The target is a DUF1993 domain-containing protein from Cellvibrio: MNPIPVFIRYLQQLQHMLRLMEAHTQGDCQLLGQQLHPHMLPLLAQVRTAANFAPRALCPLLGRERIGFENSDHSYAGLQQQLAETIQWLTQLPTEDITPACASISDKAGFQDLDLPAQEYLQQYALPNFFFHLGMAYAIARHAGVPLSKGDFDGYHQYPPGFSFV

The starting design is a 69-residue minibinder: RRRRREELKLETLQGYLELMIERAGLDPNSPDARLARQAIARRGPELEPEDVEYIFYQAREEGRRLRRQ

Predicted complex (target, then binder):
Amino acid sequence: MNPIPVFIRYLQQLQHMLRLMEAHTQGDCQLLGQQLHPHMLPLLAQVRTAANFAPRALCPLLGRERIGFENSDHSYAGLQQQLAETIQWLTQLPTEDITPACASISDKAGFQDLDLPAQEYLQQYALPNFFFHLGMAYAIARHAGVPLSKGDFDGYHQYPPGFSFV
Amino acid sequence: RRRRREELKLETLQGYLELMIERAGLDPNSPDARLARQAIARRGPELEPEDVEYIFYQAREEGRRLRRQ
């Protein structure tokens, strides 16, 4: 198993989406406090939580103490710095398939203490949660009027300027 | 250092809560806000960011229940 390319790709897409958010708002950071619902995390927290799922997934797989790249700069620049540091750390990791350091991985999911087989932890817990928060960031920005499309999320879909189905 | 990392993480979670209180238009001195802050302070090292939204929800529900009394 090697989830590193998946994290790098989608963190780079998140950097791209943040650039579009910054351009759309002319640098106004009020967007970063937006929420889809009053009881849901704001956009900036969705971005940071998504980014932190990369070391949250990989550190236990590699048998390393968990690290993070959070900073106290709650602007577009602070978010980009965290993303850049996370991506840089990922690119320094081994490129071959990862043999889990332990058969089981522990984590805390709200009230629940998890203890999962390593492949289940990665494929059914860490990666889906990474995409959950990434999707929330996309949804908040789209809801707020940022002109994002599916291609800005995944880097695969294309809707070039001037193209029309109709 | 572990201790410094835990302090920074706690400050981050507290920051998310304060933003949510402000965005919700909740009185920062209300029982709801106080309950949420206390929960984060007591549980800090155990929490992840995803827990903050559930704590806020619970504090709002508990504050609503107390006002009905």

The site centers on a target loop carrying His39, Met40, Leu41 and Pro42, followed by a helix with Leu44, Ala45 and Thr49. Beside this largely nonpolar surface lie the target's positively charged Arg56 and Arg66. The binder meets the site mainly with helices 1 and 3 and the loop leading into helix 3.

All structures and changes in binding described here are computed predictions, with no measurement to confirm them. Each step makes a few swaps in the binder and is compared with the baseline, the best design so far.

## Step 1: Aspartate in helix 1

What does E7R/Y16D/P49A do to the starting design?

Result: It ranks lower and is set aside. The binder's Tyr16 rests against target Leu44 and Ala45, whereas Asp16 only grazes Ala45. In helix 3, Ala49 loosens the proline's contact with target Thr49, and position 7 stays off the interface. New contacts with target Phe53 and Phe111 do not make up the difference. Trading a ring for a charge on a nonpolar patch is a likely cost.

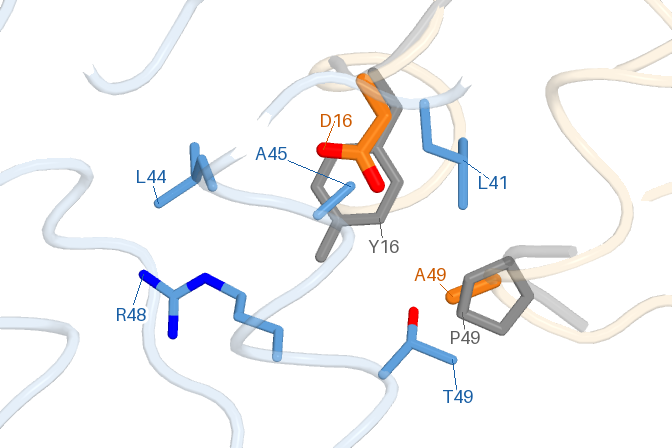
Y16D and P49A, with old side chains in gray, new ones in orange and target residues, including Leu44, Ala45 and Thr49, in blue. Throughout, dashed lines are the polar contacts of just the one model drawn; the text counts only contacts that most of the models share.

## Step 2: A branch and a hydroxyl

How does L8I/G15S, a pair of helix 1 swaps, fare?

Result: The design ranks about the same, and the baseline stays. Binder Ile8 settles against target Glu70, which leucine only brushes, and Ser15 supplies a hydrogen bond to target His74 where glycine has no steady contact. These additions bring no clear predicted benefit here.

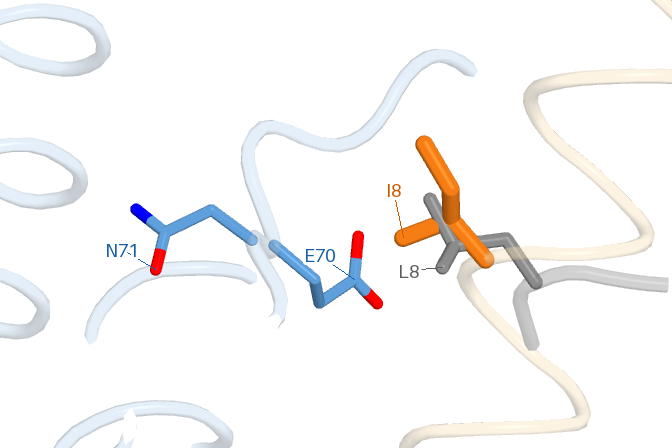
L8I beside target Glu70 and Asn71.

## Step 3: One tyrosine out, another in

What happens with Y16E/R23Y/P49S?

Result: This variant ranks far lower and cannot be placed reliably on the target. It alters the binder's contacts with target Leu44, Ala45 and Thr49, and replaces Arg23, which hydrogen-bonds to the backbone of target Gly33. An acid at position 16 is again a suspect, though not an isolated one.

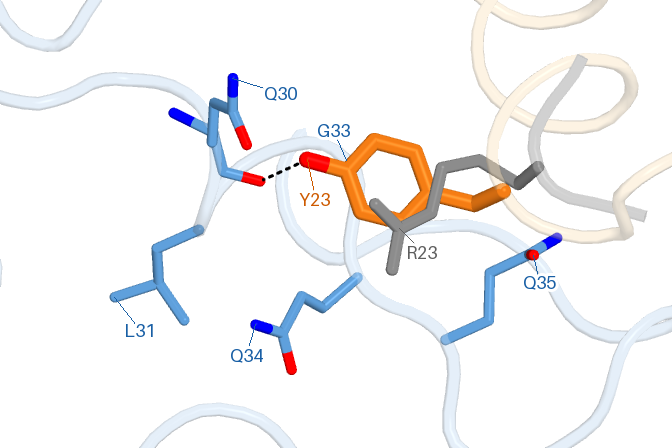
R23Y near target Gly33, Gln34 and Gln35.

## Step 4: Polar residues at 16 and 19

How does helix 1 respond to Y16H/L19D?

Result: The design ranks far lower, with no dependable binding geometry. In the baseline, binder Tyr16 and Leu19 cover target Pro42, Leu44 and Ala45. A smaller, more polar ring and a carboxylate probably suit that surface poorly, since burying polar groups means stripping away their water.

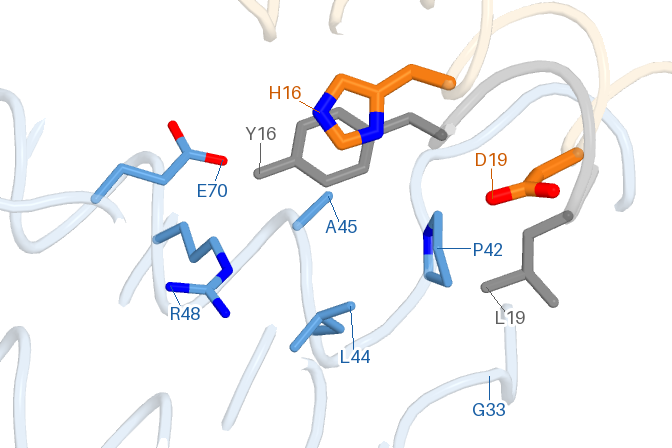
Y16H and L19D with target Pro42, Leu44 and Ala45.

## Step 5: Methionine and tyrosine

Where does Y16M/E50Y land?

Result: Far lower than the baseline, with the binder's placement uncertain. Methionine keeps position 16 hydrophobic but lacks a flat ring, and tyrosine cannot reproduce the salt bridge from binder Glu50, in helix 3, to target Arg56. Either loss could matter.

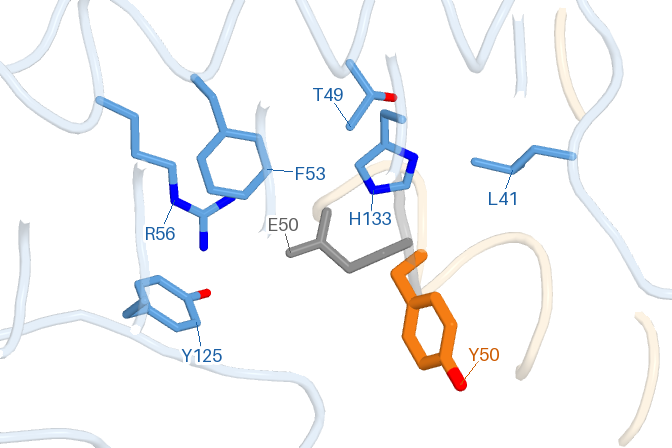
E50Y among target Thr49, Phe53 and Arg56.

## Step 6: Neutral residues in helix 3

What is the effect of L8F/D51I/E53Q?

Result: It ranks far lower, and no convincing complex emerges. Binder Leu8 and Asp51 make only glancing contacts, but Glu53 lies against target Met40 and Leu41 and hydrogen-bonds to the Leu41 backbone. Glutamine may be a weaker partner for that backbone, although the new bulk at 8 or 51 could also interfere.

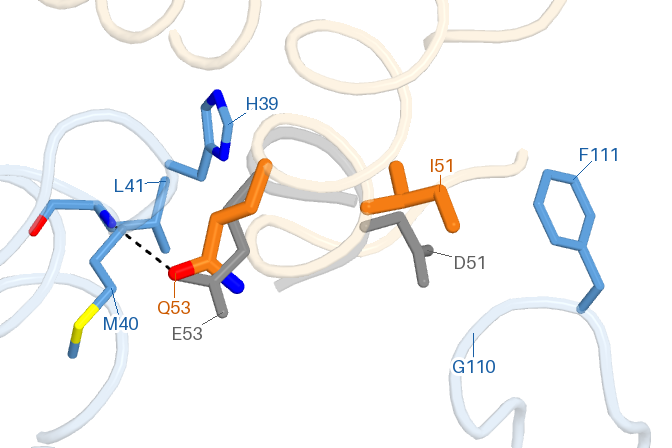
E53Q and D51I with target Met40, Leu41 and Gly110.

## Step 7: Smaller side chains at 48 and 56

Does E48D/F56L change the ranking?

Result: Yes, the variant ranks far lower, and its docking is unresolved. The binder's loop residue Glu48 forms salt bridges with target Arg56 and Arg66, while Phe56 leans on target His39. The swaps preserve charge and hydrophobicity respectively, which suggests that reach or shape matters at one or both positions.

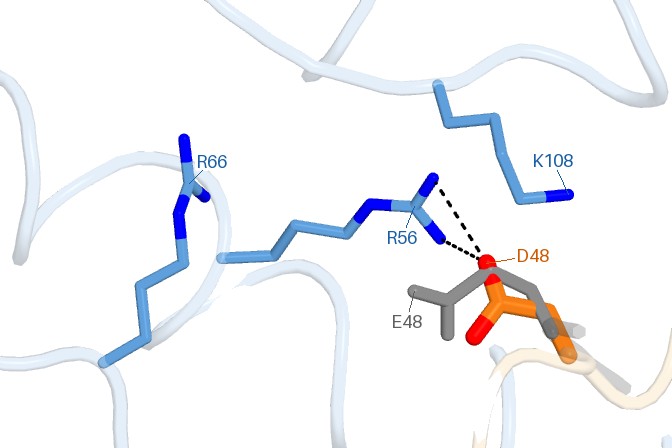
E48D near target Arg56, Arg66 and Lys108.

## Step 8: Isoleucines in helix 1

What comes of L8I/L19I/E22R?

Result: The design ranks higher and becomes the baseline. Where binder Leu19 meets only target Pro42, Ile19 also reaches Gly33 and Leu44. Ile8 sits against target Glu70 and Asn71, and Arg22 has no steady partner. Nearby, binder Glu11 gains a hydrogen bond to target Ser72, and Thr12 meets target His74.

Isoleucine branches closer to the backbone than leucine and may fit this surface more snugly. L8I brings no clear gain in step 2, so Ile19 is a plausible contributor, but it is not tested alone.

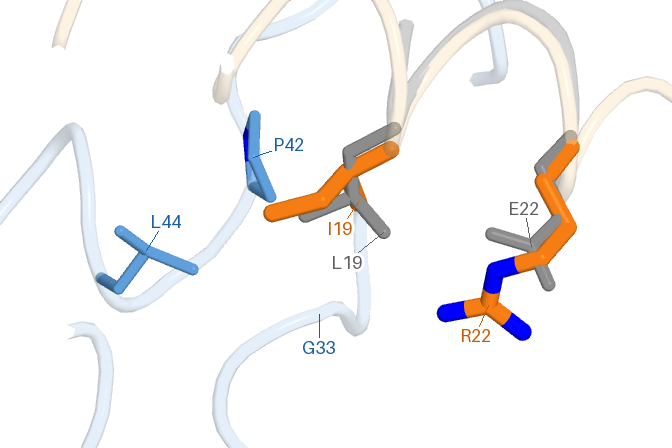
L19I and E22R with target Gly33, Pro42 and Leu44.

## Step 9: Position 20 and helix 2

How does the new baseline take M20S/R43K/E46R?

Result: The variant ranks far lower and has no trustworthy bound arrangement. Serine is probably too short and polar to replace binder Met20 against target His39 and Pro42. The helix 2 swaps may contribute too: Arg43 contacts target Phe111 in the baseline, and Arg46 could put a like charge near target Lys108.

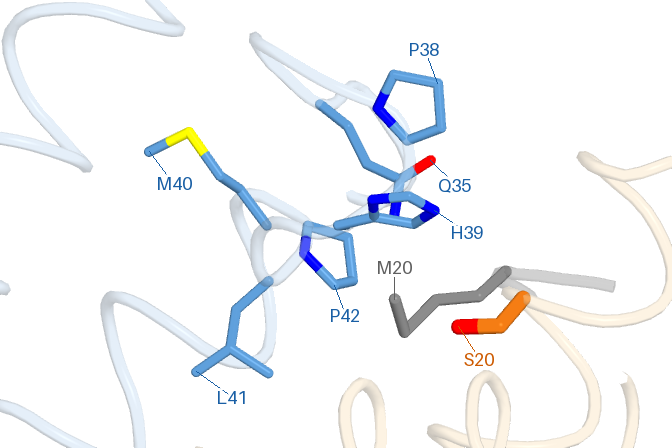
M20S beside target His39, Met40 and Pro42.

## Step 10: A ring at 9, aspartate at 53

What does K9F/E53D bring?

Result: A design that ranks far lower, its position on the target unclear. Replacing binder Lys9 removes a positive charge near target Arg66, which looks helpful on paper. However, Asp53 may be too short to reach the target's Leu41 backbone, and the phenylalanine could carry its own cost.

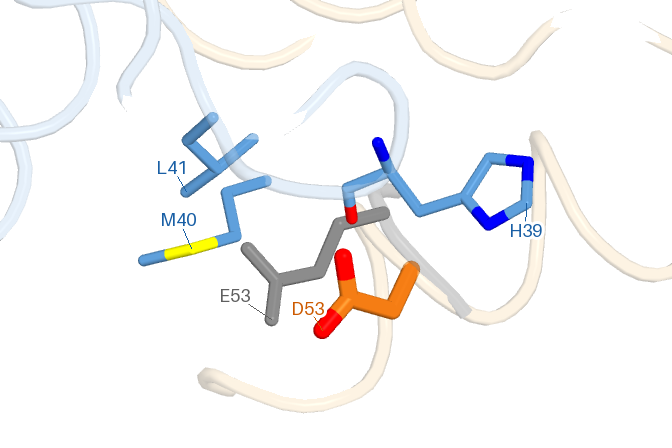
E53D, laid onto the earlier design's pose, with target His39, Met40 and Leu41.

## Step 11: An amide in the loop

How does I19L/R43Y/E48Q compare?

Result: It ranks lower. Binder Gln48 still lies against target Arg56 but loses the salt bridges to Arg56 and Arg66, suggesting that charge matters as well as length. Leu19 retreats to target Pro42 alone, and Ile8 loses its contacts. Tyr43 keeps the contact with target Phe111.

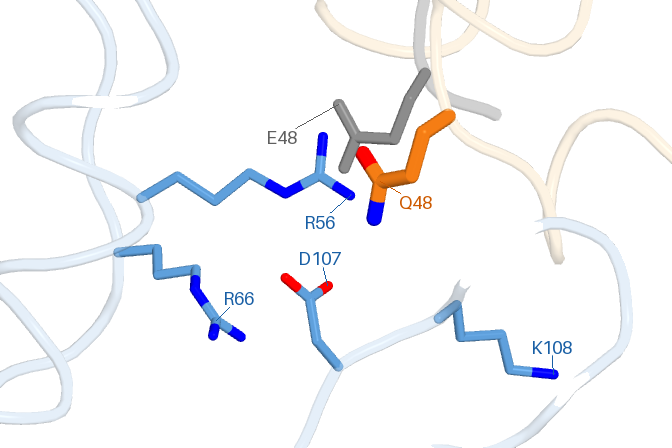
E48Q with target Arg56 and Arg66.

## Step 12: Larger side chains at 48 and 53

What follows from E48Y/E53R?

Result: The design ranks far lower, without a credible model of the complex. Tyrosine offers the target's arginines no negative charge, and arginine at binder position 53 cannot accept a hydrogen bond from the target backbone as glutamate can. Both changes plausibly hurt.

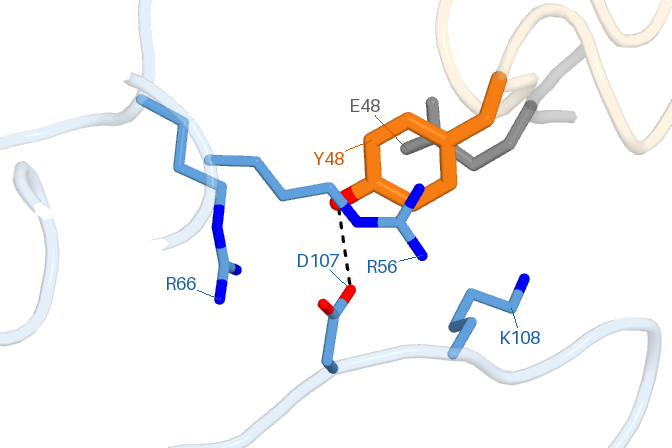
E48Y near target Arg56, Arg66, Asp107 and Lys108.

## Step 13: A ring at 19, an acid at 23

Where does I19F/R23E/A39G rank?

Result: Lower than the baseline. Binder Phe19 keeps target Gly33 and Pro42 but misses Leu44, as Tyr16 now does too. Glu23 cannot donate a hydrogen bond to the target's Gly33 backbone and only skims Gln35. Binder positions 11 and 12 also lose contacts, hinting that helix 1 shifts. Gly39, away from the interface, may make the binder's helix 2 less stable.

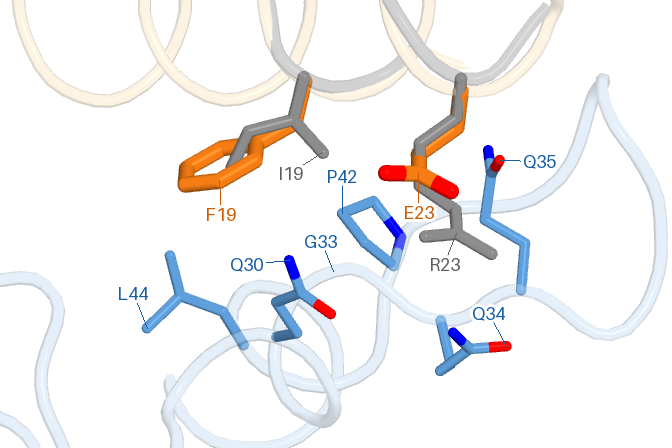
I19F and R23E with target Gly33, Gln35, Pro42 and Leu44.

## Step 14: Aspartate and glycine

What happens under M20D/E50G?

Result: This pair ranks far lower and leaves the binding mode undefined. Aspartate puts a charge where binder Met20 covers target His39 and Pro42, and glycine removes the Glu50 salt bridge to target Arg56. The outcome echoes steps 5 and 9 without separating the two positions.

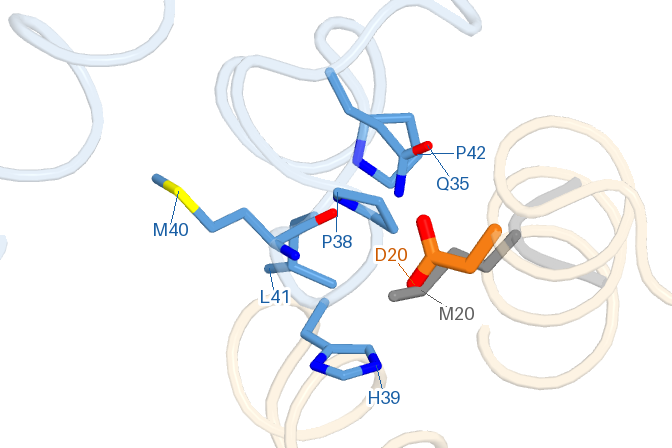
M20D, laid onto the earlier design's pose, near target His39 and Pro42.

## Step 15: Asparagines in helix 3

How does P49N/D51N perform?

Result: It ranks lower. Binder Asn49 hydrogen-bonds to target Thr49 and Glu70, Tyr16 also bonds to that glutamate, and position 51 remains marginal. Meanwhile, binder Ile8, Glu11 and Ile19 lose contact with target Glu70, Ser72 and Leu44, respectively. The new bonds may come at the expense of the fit along helix 1.

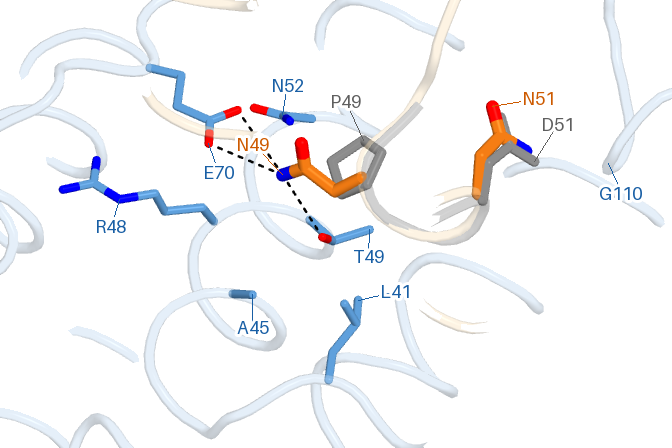
P49N and D51N with target Thr49, Glu70 and Gly110.

## Step 16: Isoleucines at 12 and 53

What does T12I/E53I do?

Result: The variant ranks lower. Binder Ile12 spreads from target His74 onto Glu70, Asn71 and Ser72, and Ile53 adds target His39. But the hydrogen bond to the target's Leu41 backbone disappears, and binder Met20 leaves His39. Covering polar groups with hydrocarbon may be a poor trade for bonding to them, even with contacts gained elsewhere.

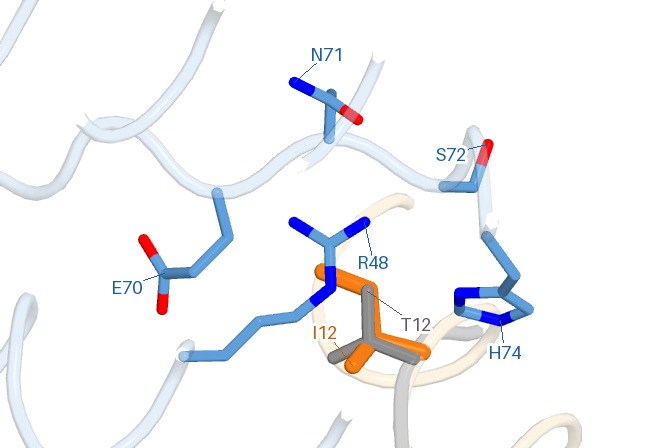
T12I against target Glu70, Asn71, Ser72 and His74.

## Step 17: Valine and glycine

How does the design respond to I8V/E48G?

Result: It ranks far lower, and no reliable placement is found. Valine trims the side chain facing target Glu70 and Asn71. Glycine removes the charge that pairs with target Arg56 and Arg66 and makes the binder's loop more flexible. Given the other variants at 48, that seems the likelier cause.

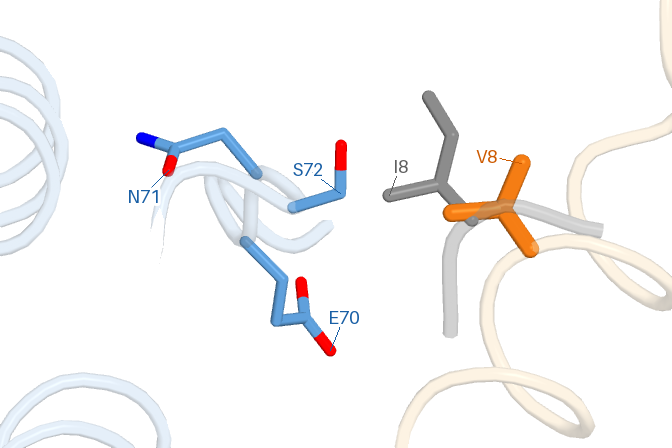
I8V beside target Glu70, Asn71 and Ser72.

## Step 18: Amides in helix 1

What is the outcome of T12N/R23Q?

Result: This design ranks higher, and both swaps join the baseline. Binder Asn12 stays against target His74 and adds hydrogen bonds to Glu70, His74 and the Asn71 backbone. An amide both donates and accepts, which probably suits this polar loop. Gln23 preserves the bond to the target's Gly33 backbone and touches Gln35. The gain belongs to the pair, and comes despite lost contacts with target Leu44, Arg48 and Ser72.

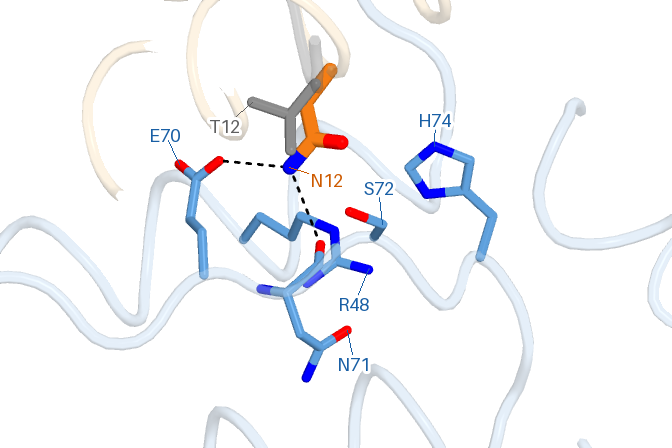
T12N with target Glu70, Asn71 and His74.

## Step 19: Serine and alanine

How does G15S/P49A fare on this baseline?

Result: It ranks higher and is carried forward. Binder Ser15 nestles against target His74 and hydrogen-bonds to it, while Asn12 gives up its own bond to that histidine. Ala49 only brushes target Leu41 and Thr49, so its contacts explain no gain.

Both swaps appear earlier, G15S in a tie and P49A in a lower-ranking design. Their value apparently depends on the residues that accompany them.

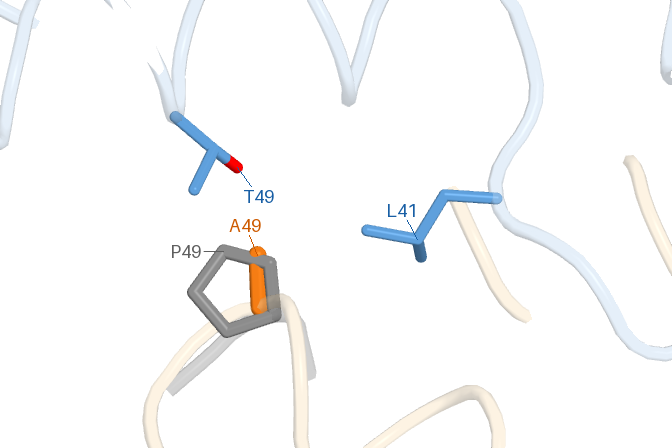
P49A near target Leu41 and Thr49.

## The final design

The best design comes from step 19 and ranks far higher than the start, with a confidently predicted interface. It carries L8I/T12N/G15S/L19I/E22R/R23Q/P49A.

Its sequence is: RRRRREEIKLENLQSYLEIMIRQAGLDPNSPDARLARQAIARRGPELEAEDVEYIFYQAREEGRRLRRQ

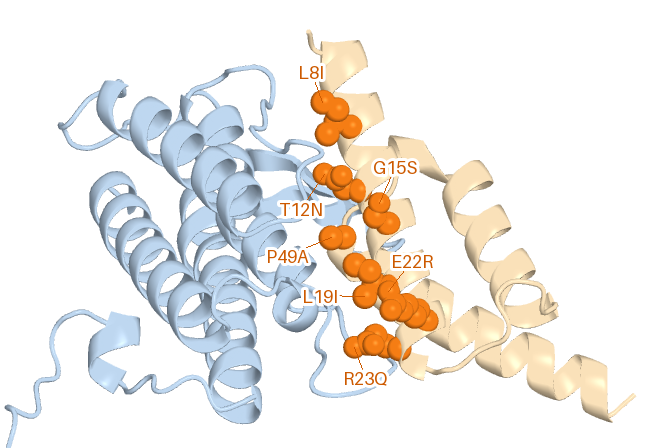
The final complex, with the target in pale blue, the binder in pale orange and side chains that differ from the start as orange spheres.

## What this target wants

Every step changes several residues, so preferences at single positions are inferences. The predictions favor a hydrophobic center on binder helix 1, with Tyr16, Ile19 and Met20 covering the target around Pro42, Leu44 and Ala45. The binder's aromatic Phe56 and Tyr57 extend that cover to target His39.

Around this center, the predictions favor compact side chains matched to their partners. Binder Ile8, Asn12 and Ser15 face the target loop from Glu70 to His74, and a hydrogen-bond donor such as Gln23 meets the target's Gly33 backbone. They also favor keeping the binder's glutamates: Glu48 for target Arg56 and Arg66, Glu50 for Arg56, and Glu53 for the Leu41 backbone. Binder position 49 can be as small as alanine.

The changes to avoid, going by these predictions, are acids at binder positions 16, 19, 20 and 23, loss of the tyrosine at 16, and shortening or neutralizing those glutamates. Extra contacts alone do not ensure better predicted binding, especially when they displace existing ones.